The site on this bacterial HPr family phosphocarrier protein mixes acidic and basic side chains with a few exposed hydrophobic ones. A binder has to cover the nonpolar patches while compensating any charges it takes out of water. All structures and binding effects described here were computed, not measured.

Target sequence: MECEVTVTILNRLGLHARPACRFAQKASEFNADVWLVKDGKRVDGKNILEILTFACPCGSILKVVADGIDADRAVTDLRTLVENRFGELD

Starting antibody Fv: VH: EVKLVESGGGLVQPGGSRKLSCAASGFTISKYIMAWVRQAPGKGPEWVAFIYQYGDDTYYADTVTGRFTISRENAKNTLYLEMSSLRSEDTAMYYCARLPFSYRNRIEEDYWGQGTSVTVSS VL: DVVMTQTPLSLPVSLGDQASISCRSSQSLLRSSFYDRLHWYLQKPGQSPKLLIYKASFRLSGVPDRFSGSGSGTDFTLKISRVEAEDLGVYFCSQDRYKNPTFGGGTKLEIK

Structure prediction before any mutation:
């Protein structure tokens, strides 16, 4: 099963080390593969170091793609995490 | 060592009920998608039900919906399948399985128990 | 439901032979995602099924490199370059692209 959502990075400092870590940790709770896709490139959403290779300042638009048996729950929860600014106030 | 041990099978008459158990060891059952899979003699496997690692989310094959209930008891690290209104076509070996998990572009191996046989015969 | 059709149903071999097993799905297993969701399982005599190859071509850790999977979309092949006694059993293809995951009917690899 394949699911995807488009998200906008809302954190003032963008997708820096702490949000990247929180994203990877949450993504790792799912059996599905999780990918971040931007500008025709993709990185493993469960790998902090790969996520950090994306230059995602505040306002960046990217896709969360999940592929596997729990893909629908994965994109739902990960979208919520991004929309809640990874628990950051700004 | 990951281990899955099924029990509770046997001979049952049509319309009867059974409750299967799967005792898990070597891992925490609530962290994985767990499944019941059945295999009729000489046929391919069939996914019966999943229970997801979060909430009470479940999936059932159309052939068993409304008759079977998957559940788990996390304190005992045990998975269950309650079967009712059994039919001859439910005759199969029933396996407990831990679904594979994707980590950094690698899938972990799956784990299956040895199965427990359910025979529905008049 | 997606129907998985395997051929042949039985494949007699001598040890050391090359073996080739075919799987066809009634719907494409490749969508807008990156991989075909086609998997191969081996069920050795008296044992439960075990995952062997995932996403058409990736070997699970510990699976010998004499096993190779290929194909995309609806047509897939599992090849064994040199059959060993431990390879005997029933091979199943499986898909989990769609809501109702399904298995093929199996191909029995056995000695002539």
């Amino acid at each position: 099963m394949e699911c995807e959502v488009t998200v906008t990075i809302l954190n003032r400092l963008g997708l820096h080390a702490r949000p990247a870590c929180r994203f990877a940790q949450k993504a790792s709770e799912f059996n599905a593969d999780v990918w971040l896709v931007k500008d025709g490139k993709r990185v493993d959403g469960k790998n902090i170091l790969e996520i950090l290779t994306f230059a995602c300042p505040c306002g960046s638009i990217l896709k969360v793609v999940a592929d596997g048996i729990d893909a629908d729950r994965a994109v739902t929860d990960l979208r919520t995490l991004v929309e809640n600014r990874f628990g950051e106030l700004d | 060592e990951v281990k899955l041990v099924e029990s509770g099978g046997g001979l049952v008459q049509p319309g009867g009920s059974r409750k299967l158990s799967c005792a898990a060891s070597g891992f925490t059952i609530s962290k994985y998608i767990m499944a019941w899979v059945r295999q009729a003699p000489g046929k391919g496997p069939e996914w019966v039900a999943f229970i997801y690692q979060y909430g009470d989310d479940t999936y059932y094959a159309d052939t068993v919906t409304g008759r079977f209930t998957i559940s788990r008891e996390n304190a005992k690290n045990t998975l269950y399948l309650e079967m009712s209104s059994l039919r001859s076509e439910d005759t199969a070996m029933y396996y407990c399985a831990r679904l594979p998990f994707s980590y950094r572009n690698r899938i972990e191996e799956d784990y299956w128990g040895q199965g427990t046989s359910v025979t529905v015969s008049s | 439901d997606v129907v998985m059709t395997q051929t042949p149903l039985s494949l007699p071999v001598s040890l050391g032979d090359q073996a080739s097993i075919s799987c066809r799905s009634s719907q494409s297993l490749l969508r807008s995602s990156f991989y075909d969701r086609l998997h191969w399982y081996l069920q050795k005599p008296g044992q439960s099924p075990k995952l062997l190859i995932y996403k058409a071509s990736f070997r699970l850790s510990g699976v010998p490199d004499r096993f190779s999977g290929s194909g995309s979309g609806t047509d897939f092949t599992l090849k064994i370059s040199r059959v060993e006694a431990e390879d005997l059993g029933v091979y199943f293809c499986s898909q989990d692209r769609y809501k109702n995951p399904t298995f093929g009917g199996g191909t029995k690899l056995e000695i002539k």

Residues are numbered sequentially along each chain, not by an antibody scheme. In the starting model, heavy-chain CDR-H2 met target I69, D70 and R73, CDR-H3 lay across target S28 to N31, and the light chain covered target M1, E2, W35 and D67. Each mutant was built on and compared with the parent sequence, meaning the best design at that point.

## Light-chain R31Y/S32Y

With R31Y/S32Y, the binder was predicted to underperform the parent sequence. In CDR-L1, S32 had hydrogen-bonded to target E2 through both backbone and side chain, while R31 only grazed it. The mutant could not be placed reliably, so crowding by the tyrosines is only a guess.

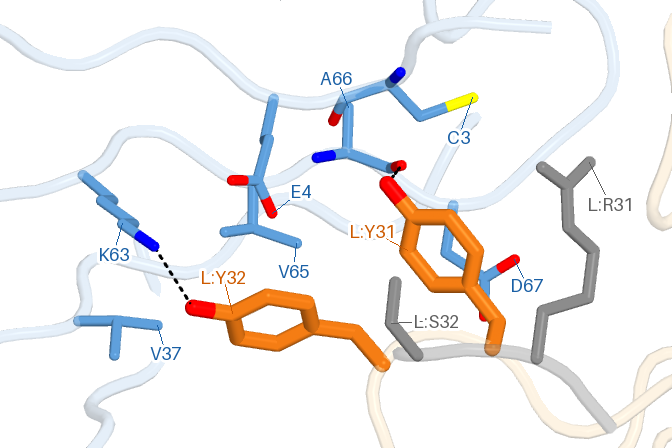
Light-chain R31Y/S32Y near target C3, E4, V65 and D67, with old side chains gray, new ones orange and target residues blue. Here and below, any dashes link polar atoms that lie close in one sampled model; a bond that most other predictions lack is treated as absent in the text.

## Heavy-chain N105F, light-chain Y35I

The N105F/Y35I mutant was modelled to engage the target far less strongly than the parent sequence. Both original residues had rested against target W35, and the heavy-chain N105 backbone had bonded to target D44. No dependable pose emerged to show which substitution did the damage.

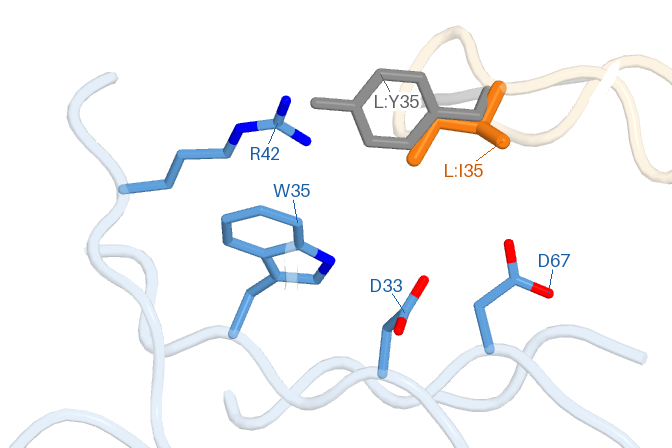
Light-chain Y35I near target D33, W35, R42 and D67.

## Light-chain R37Y/R97S

Against the parent sequence, R37Y/R97S lost heavily on predicted binding. Light-chain R37 had bonded to the backbone of target D67, and light-chain R97 had formed salt bridges with target E2 and D67. The mutant's pose was uncertain, but removing two positive charges plausibly left this acidic patch poorly matched.

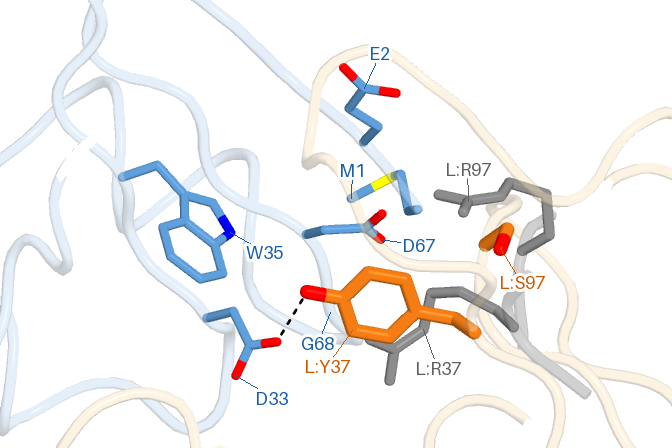
Light-chain R37Y/R97S near target M1, E2, D33 and D67.

## Heavy-chain G55E

Once G55E was made, the binder was expected to grip more loosely than the parent sequence. This CDR-H2 glycine had no lasting target contact and the mutant had no reliable pose, so the contacts offered no explanation.

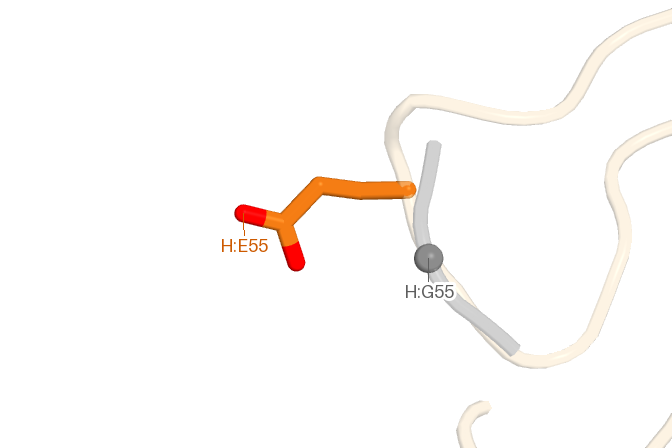
Heavy-chain G55E laid onto the parent's pose, with no target residue close enough to draw.

## Heavy-chain S102R/R104F

Swapped into the parent sequence, S102R/R104F boosted predicted binding and was carried forward. In CDR-H3, S102 had hydrogen-bonded to target N31, D33 and K46. Arginine kept only the backbone bond to K46, but added a salt bridge to target D44 and lay against K46 despite their like charges.

Heavy-chain R104 had merely brushed target D44, K46 and N47. Phenylalanine instead settled on target A24, Q25, S28 and I48, its backbone bonding to S28. A ring probably suited this uncharged helical surface, though the gain could not be assigned to either substitution alone.

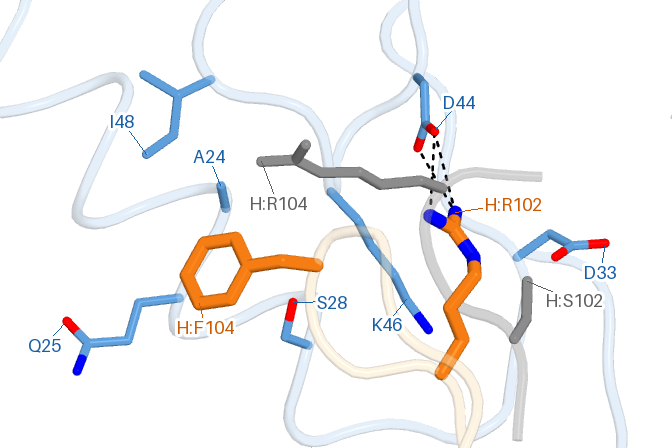
Heavy-chain S102R/R104F near target A24, Q25, S28, D44, K46 and I48.

## Heavy-chain Y54N/Y103T

The Y54N/Y103T mutant was predicted to underperform the new parent sequence. Heavy-chain Y103 had leaned on target S28, a contact the shorter threonine lost, while heavy-chain N54 scarcely reached target R73. Heavy-chain F104 also slipped from target A24 toward K46 and N47, suggesting a disturbed loop.

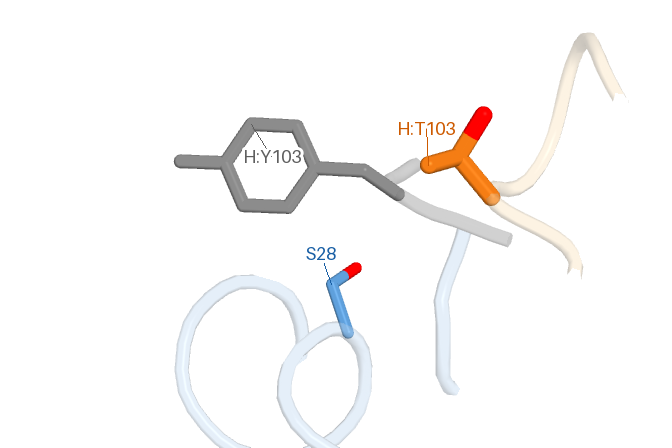
Heavy-chain Y103T near target S28.

## Heavy-chain P100L, light-chain Y98D

The P100L/Y98D mutant was computed to engage the target more strongly than the parent sequence, and replaced it. Heavy-chain position 100 kept its backbone bond to target N31, and light-chain position 98 still only skimmed target M1.

Elsewhere, heavy-chain I33 replaced L99 against target I69, and light-chain K99 met target M1. Light-chain D96 and R97 lost their links to target M1 and E2, respectively. These exchanges did not clearly explain the gain.

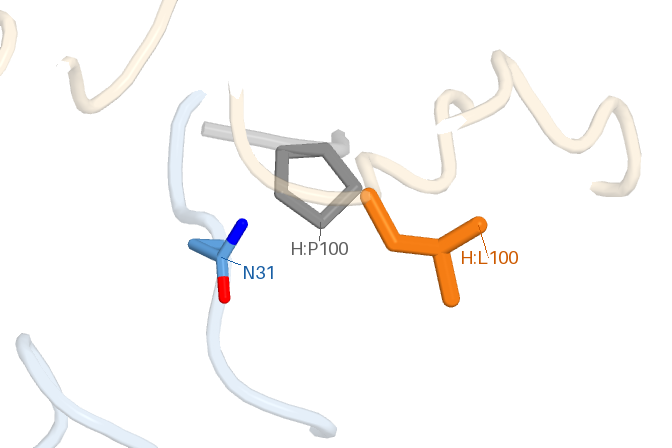
Heavy-chain P100L near target N31.

## Light-chain F34G

With F34G made, the binder was expected to grip more tightly than the parent sequence, and the substitution was kept. The CDR-L1 phenylalanine had lain against target W35 and R42, whereas glycine made no persistent contact. Lost contacts do not explain a gain, but less bulk or more backbone freedom may have let the loop sit better.

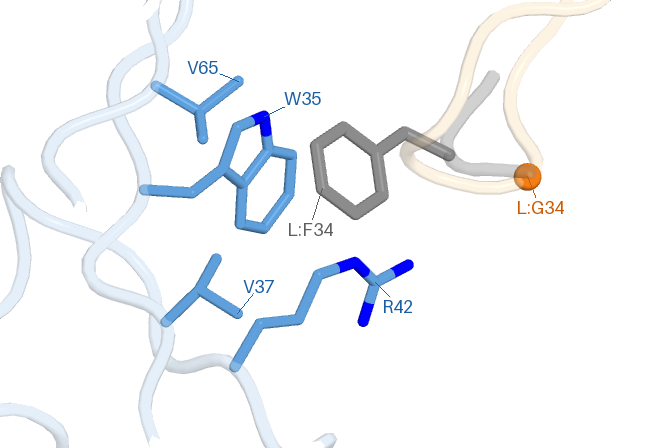
Light-chain F34G near target W35, V37, R42 and V65.

## Heavy-chain G55E/Y103T

Introduced into the parent sequence, G55E/Y103T impaired modelled binding. Heavy-chain E55 gained a salt bridge to target R73. However, heavy-chain Y103 by now hydrogen-bonded to target Q25 as well as covering S28, and threonine did neither. The new charge pair apparently could not make up the difference.

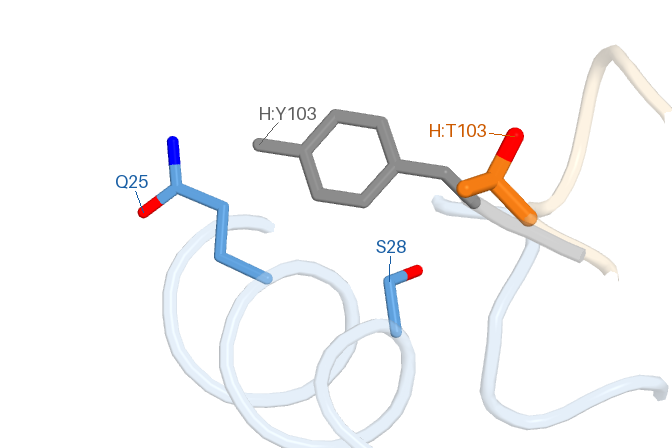
Heavy-chain Y103T, from the G55E/Y103T mutant, near target Q25 and S28.

## Heavy-chain Y103T

Against the parent sequence, Y103T alone lost on predicted binding. The tyrosine's contacts with target Q25 and S28 disappeared. Heavy-chain F104 also left target A24 and Q25, and heavy-chain R102 traded packing against target K46 for a salt bridge to D33. This isolated substitution suggested that the tyrosine both bound the helix and positioned its neighbours.

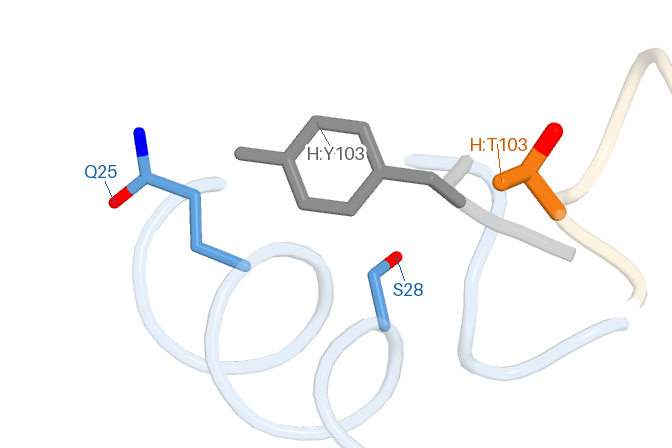
Heavy-chain Y103T near target Q25 and S28.

## Light-chain Y35I/F58N

With Y35I/F58N, the binder was predicted to perform like the parent sequence, which was retained. Isoleucine covered target W35 as the tyrosine had, so an aliphatic side chain seemed sufficient there. Light-chain position 58 had no stable contact before or after.

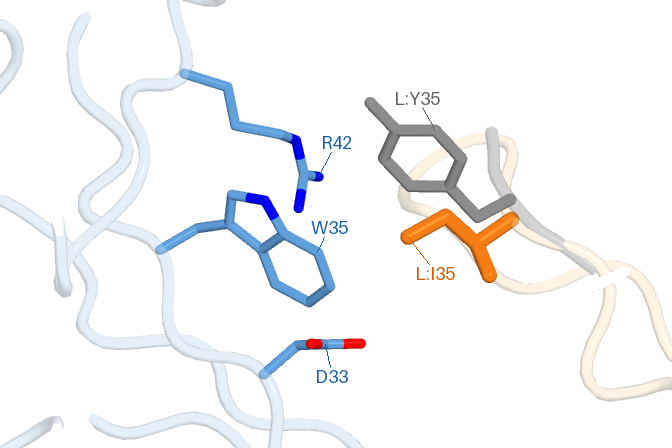
Light-chain Y35I near target D33, W35 and R42.

## Heavy-chain F104L

The F104L mutant was modelled to engage the target about as strongly as the parent sequence, and was not adopted. Leucine kept the packing against target A24 and Q25 and the backbone bond to S28, but no longer packed against S28 or I48. Hydrophobic cover of the first two seemed to matter more than aromaticity.

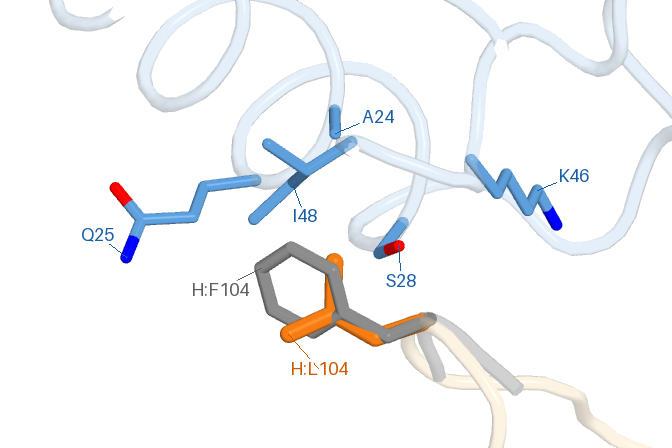
Heavy-chain F104L near target A24, Q25, S28 and I48.

## Heavy-chain F104R, light-chain R31S

Against the parent sequence, F104R/R31S lost by a wide margin on computed binding. Heavy-chain R104 preserved the backbone bond to target S28 but none of the ring's packing. Light-chain R31, by now salt-bridged to target D67, gave way to a serine offering just a hydrogen bond. Either loss could have contributed.

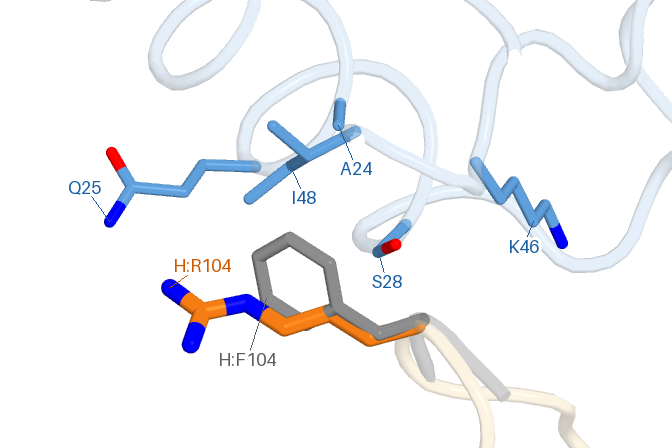
Heavy-chain F104R near target A24, Q25, S28, K46 and I48.

## Heavy-chain Y54N

After Y54N, the binder was expected to grip about as tightly as the parent sequence, which stayed. The tyrosine had only grazed target E29 and R73, and asparagine grazed R73 alone. Heavy-chain Y52, Q53 and D57 lost contacts with target I69, D70 and R73, respectively, at no evident cost.

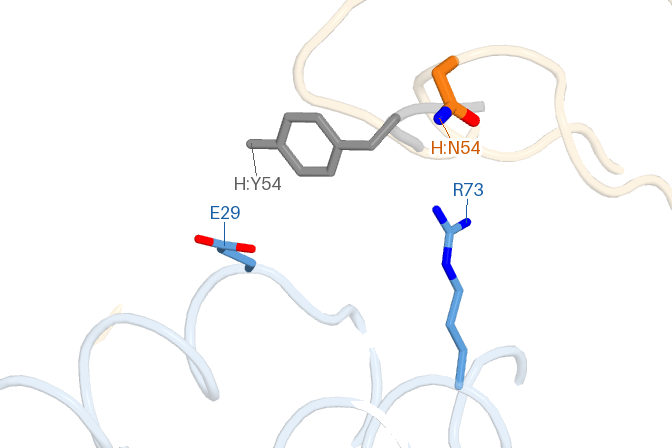
Heavy-chain Y54N near target E29 and R73.

## Heavy-chain L99R/Y103T

Swapped into the parent sequence, L99R/Y103T weakened predicted binding. Heavy-chain position 99 hardly reached target N31 as either residue. Threonine again gave up target Q25 and S28, and heavy-chain F104 again left target A24 and Q25, so Y103T probably sufficed to explain the result.

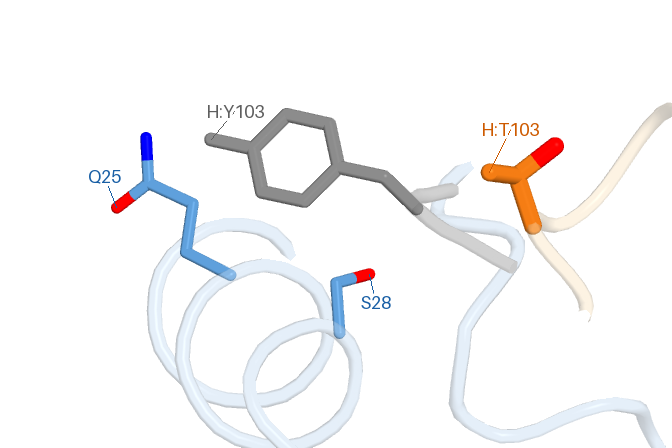
Heavy-chain Y103T, from the L99R/Y103T mutant, near target Q25 and S28.

## Heavy-chain Y103T/F104I

With Y103T/F104I, the binder was predicted to fall far short of the parent sequence. Threonine lost the bond to target Q25 and only brushed S28. Isoleucine held the same contacts that leucine had, so those did not explain a drop larger than with Y103T alone. Its branching near the backbone may have fitted the altered loop poorly.

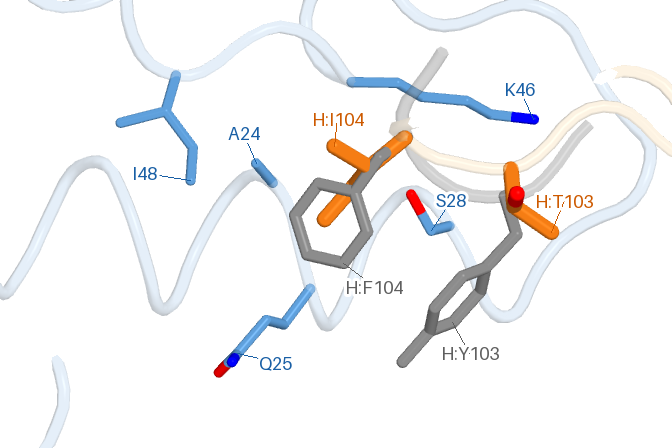
Heavy-chain Y103T/F104I near target A24, Q25, S28 and I48.

## Heavy-chain Y54N/F101K

The Y54N/F101K mutant was computed to engage the target about as strongly as the parent sequence, and was not kept. Heavy-chain F101 had spread over target E29, F30 and N31. Lysine stayed against E29 and hydrogen-bonded to the backbone of target S28 and E29, perhaps offsetting the lost packing. Heavy-chain N54 made no lasting contact.

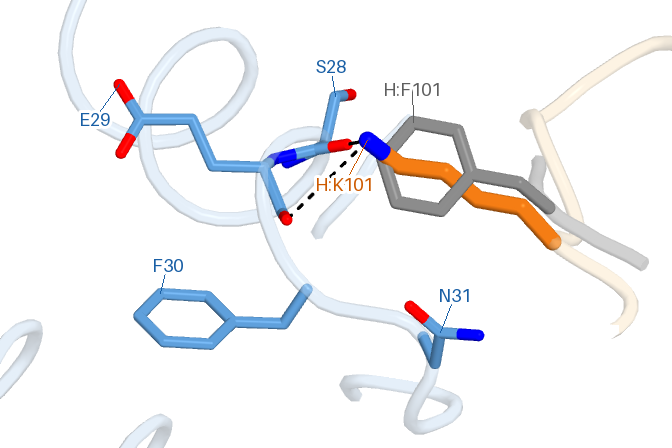
Heavy-chain F101K near target S28, E29, F30 and N31.

## The resulting design

The best design carried heavy-chain P100L/S102R/R104F and light-chain F34G/Y98D. It was predicted to bind far better than the start, with a confidently modelled interface.

Final sequence: VH: EVKLVESGGGLVQPGGSRKLSCAASGFTISKYIMAWVRQAPGKGPEWVAFIYQYGDDTYYADTVTGRFTISRENAKNTLYLEMSSLRSEDTAMYYCARLLFRYFNRIEEDYWGQGTSVTVSS VL: DVVMTQTPLSLPVSLGDQASISCRSSQSLLRSSGYDRLHWYLQKPGQSPKLLIYKASFRLSGVPDRFSGSGSGTDFTLKISRVEAEDLGVYFCSQDRDKNPTFGGGTKLEIK

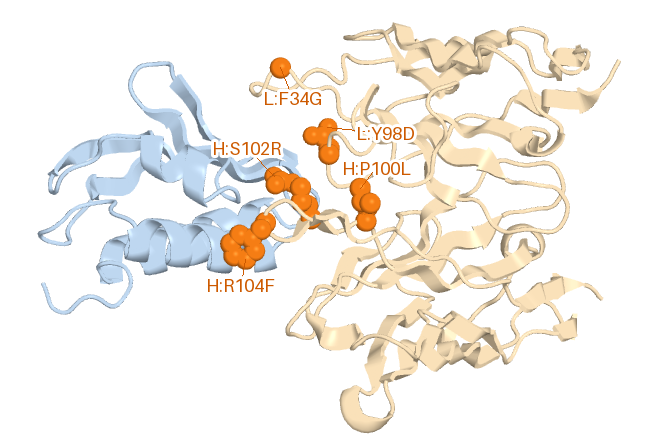
The final complex, with the target pale blue, the binder pale orange and side chains changed from the start as orange spheres.

## What the target wants

The predictions favored a heavy-chain CDR-H3 that covered the target helix at A24, Q25 and S28. That meant tyrosine at position 103, supplying both packing and a hydrogen bond, and a hydrophobic phenylalanine or leucine at 104. Heavy-chain R102 paired with target D44, although its contribution was never isolated. Heavy-chain positions 54 and 101 tolerated polar replacements.

On the light chain, the favored design had a small residue at 34, with a hydrophobic one at 35 against target W35. Light-chain R31, R37 and K55 met the target's acidic D33 and D67, while light-chain S32 bonded to target E2 and the light-chain R97 backbone to target M1.

The predictions argued against threonine at heavy-chain 103 and gave no support to glutamate at heavy-chain 55. On the weaker evidence of paired substitutions, they also disfavored arginine or isoleucine at heavy-chain 104, phenylalanine at heavy-chain 105, tyrosines at light-chain 31 and 32, and removing light-chain R37 and R97 together.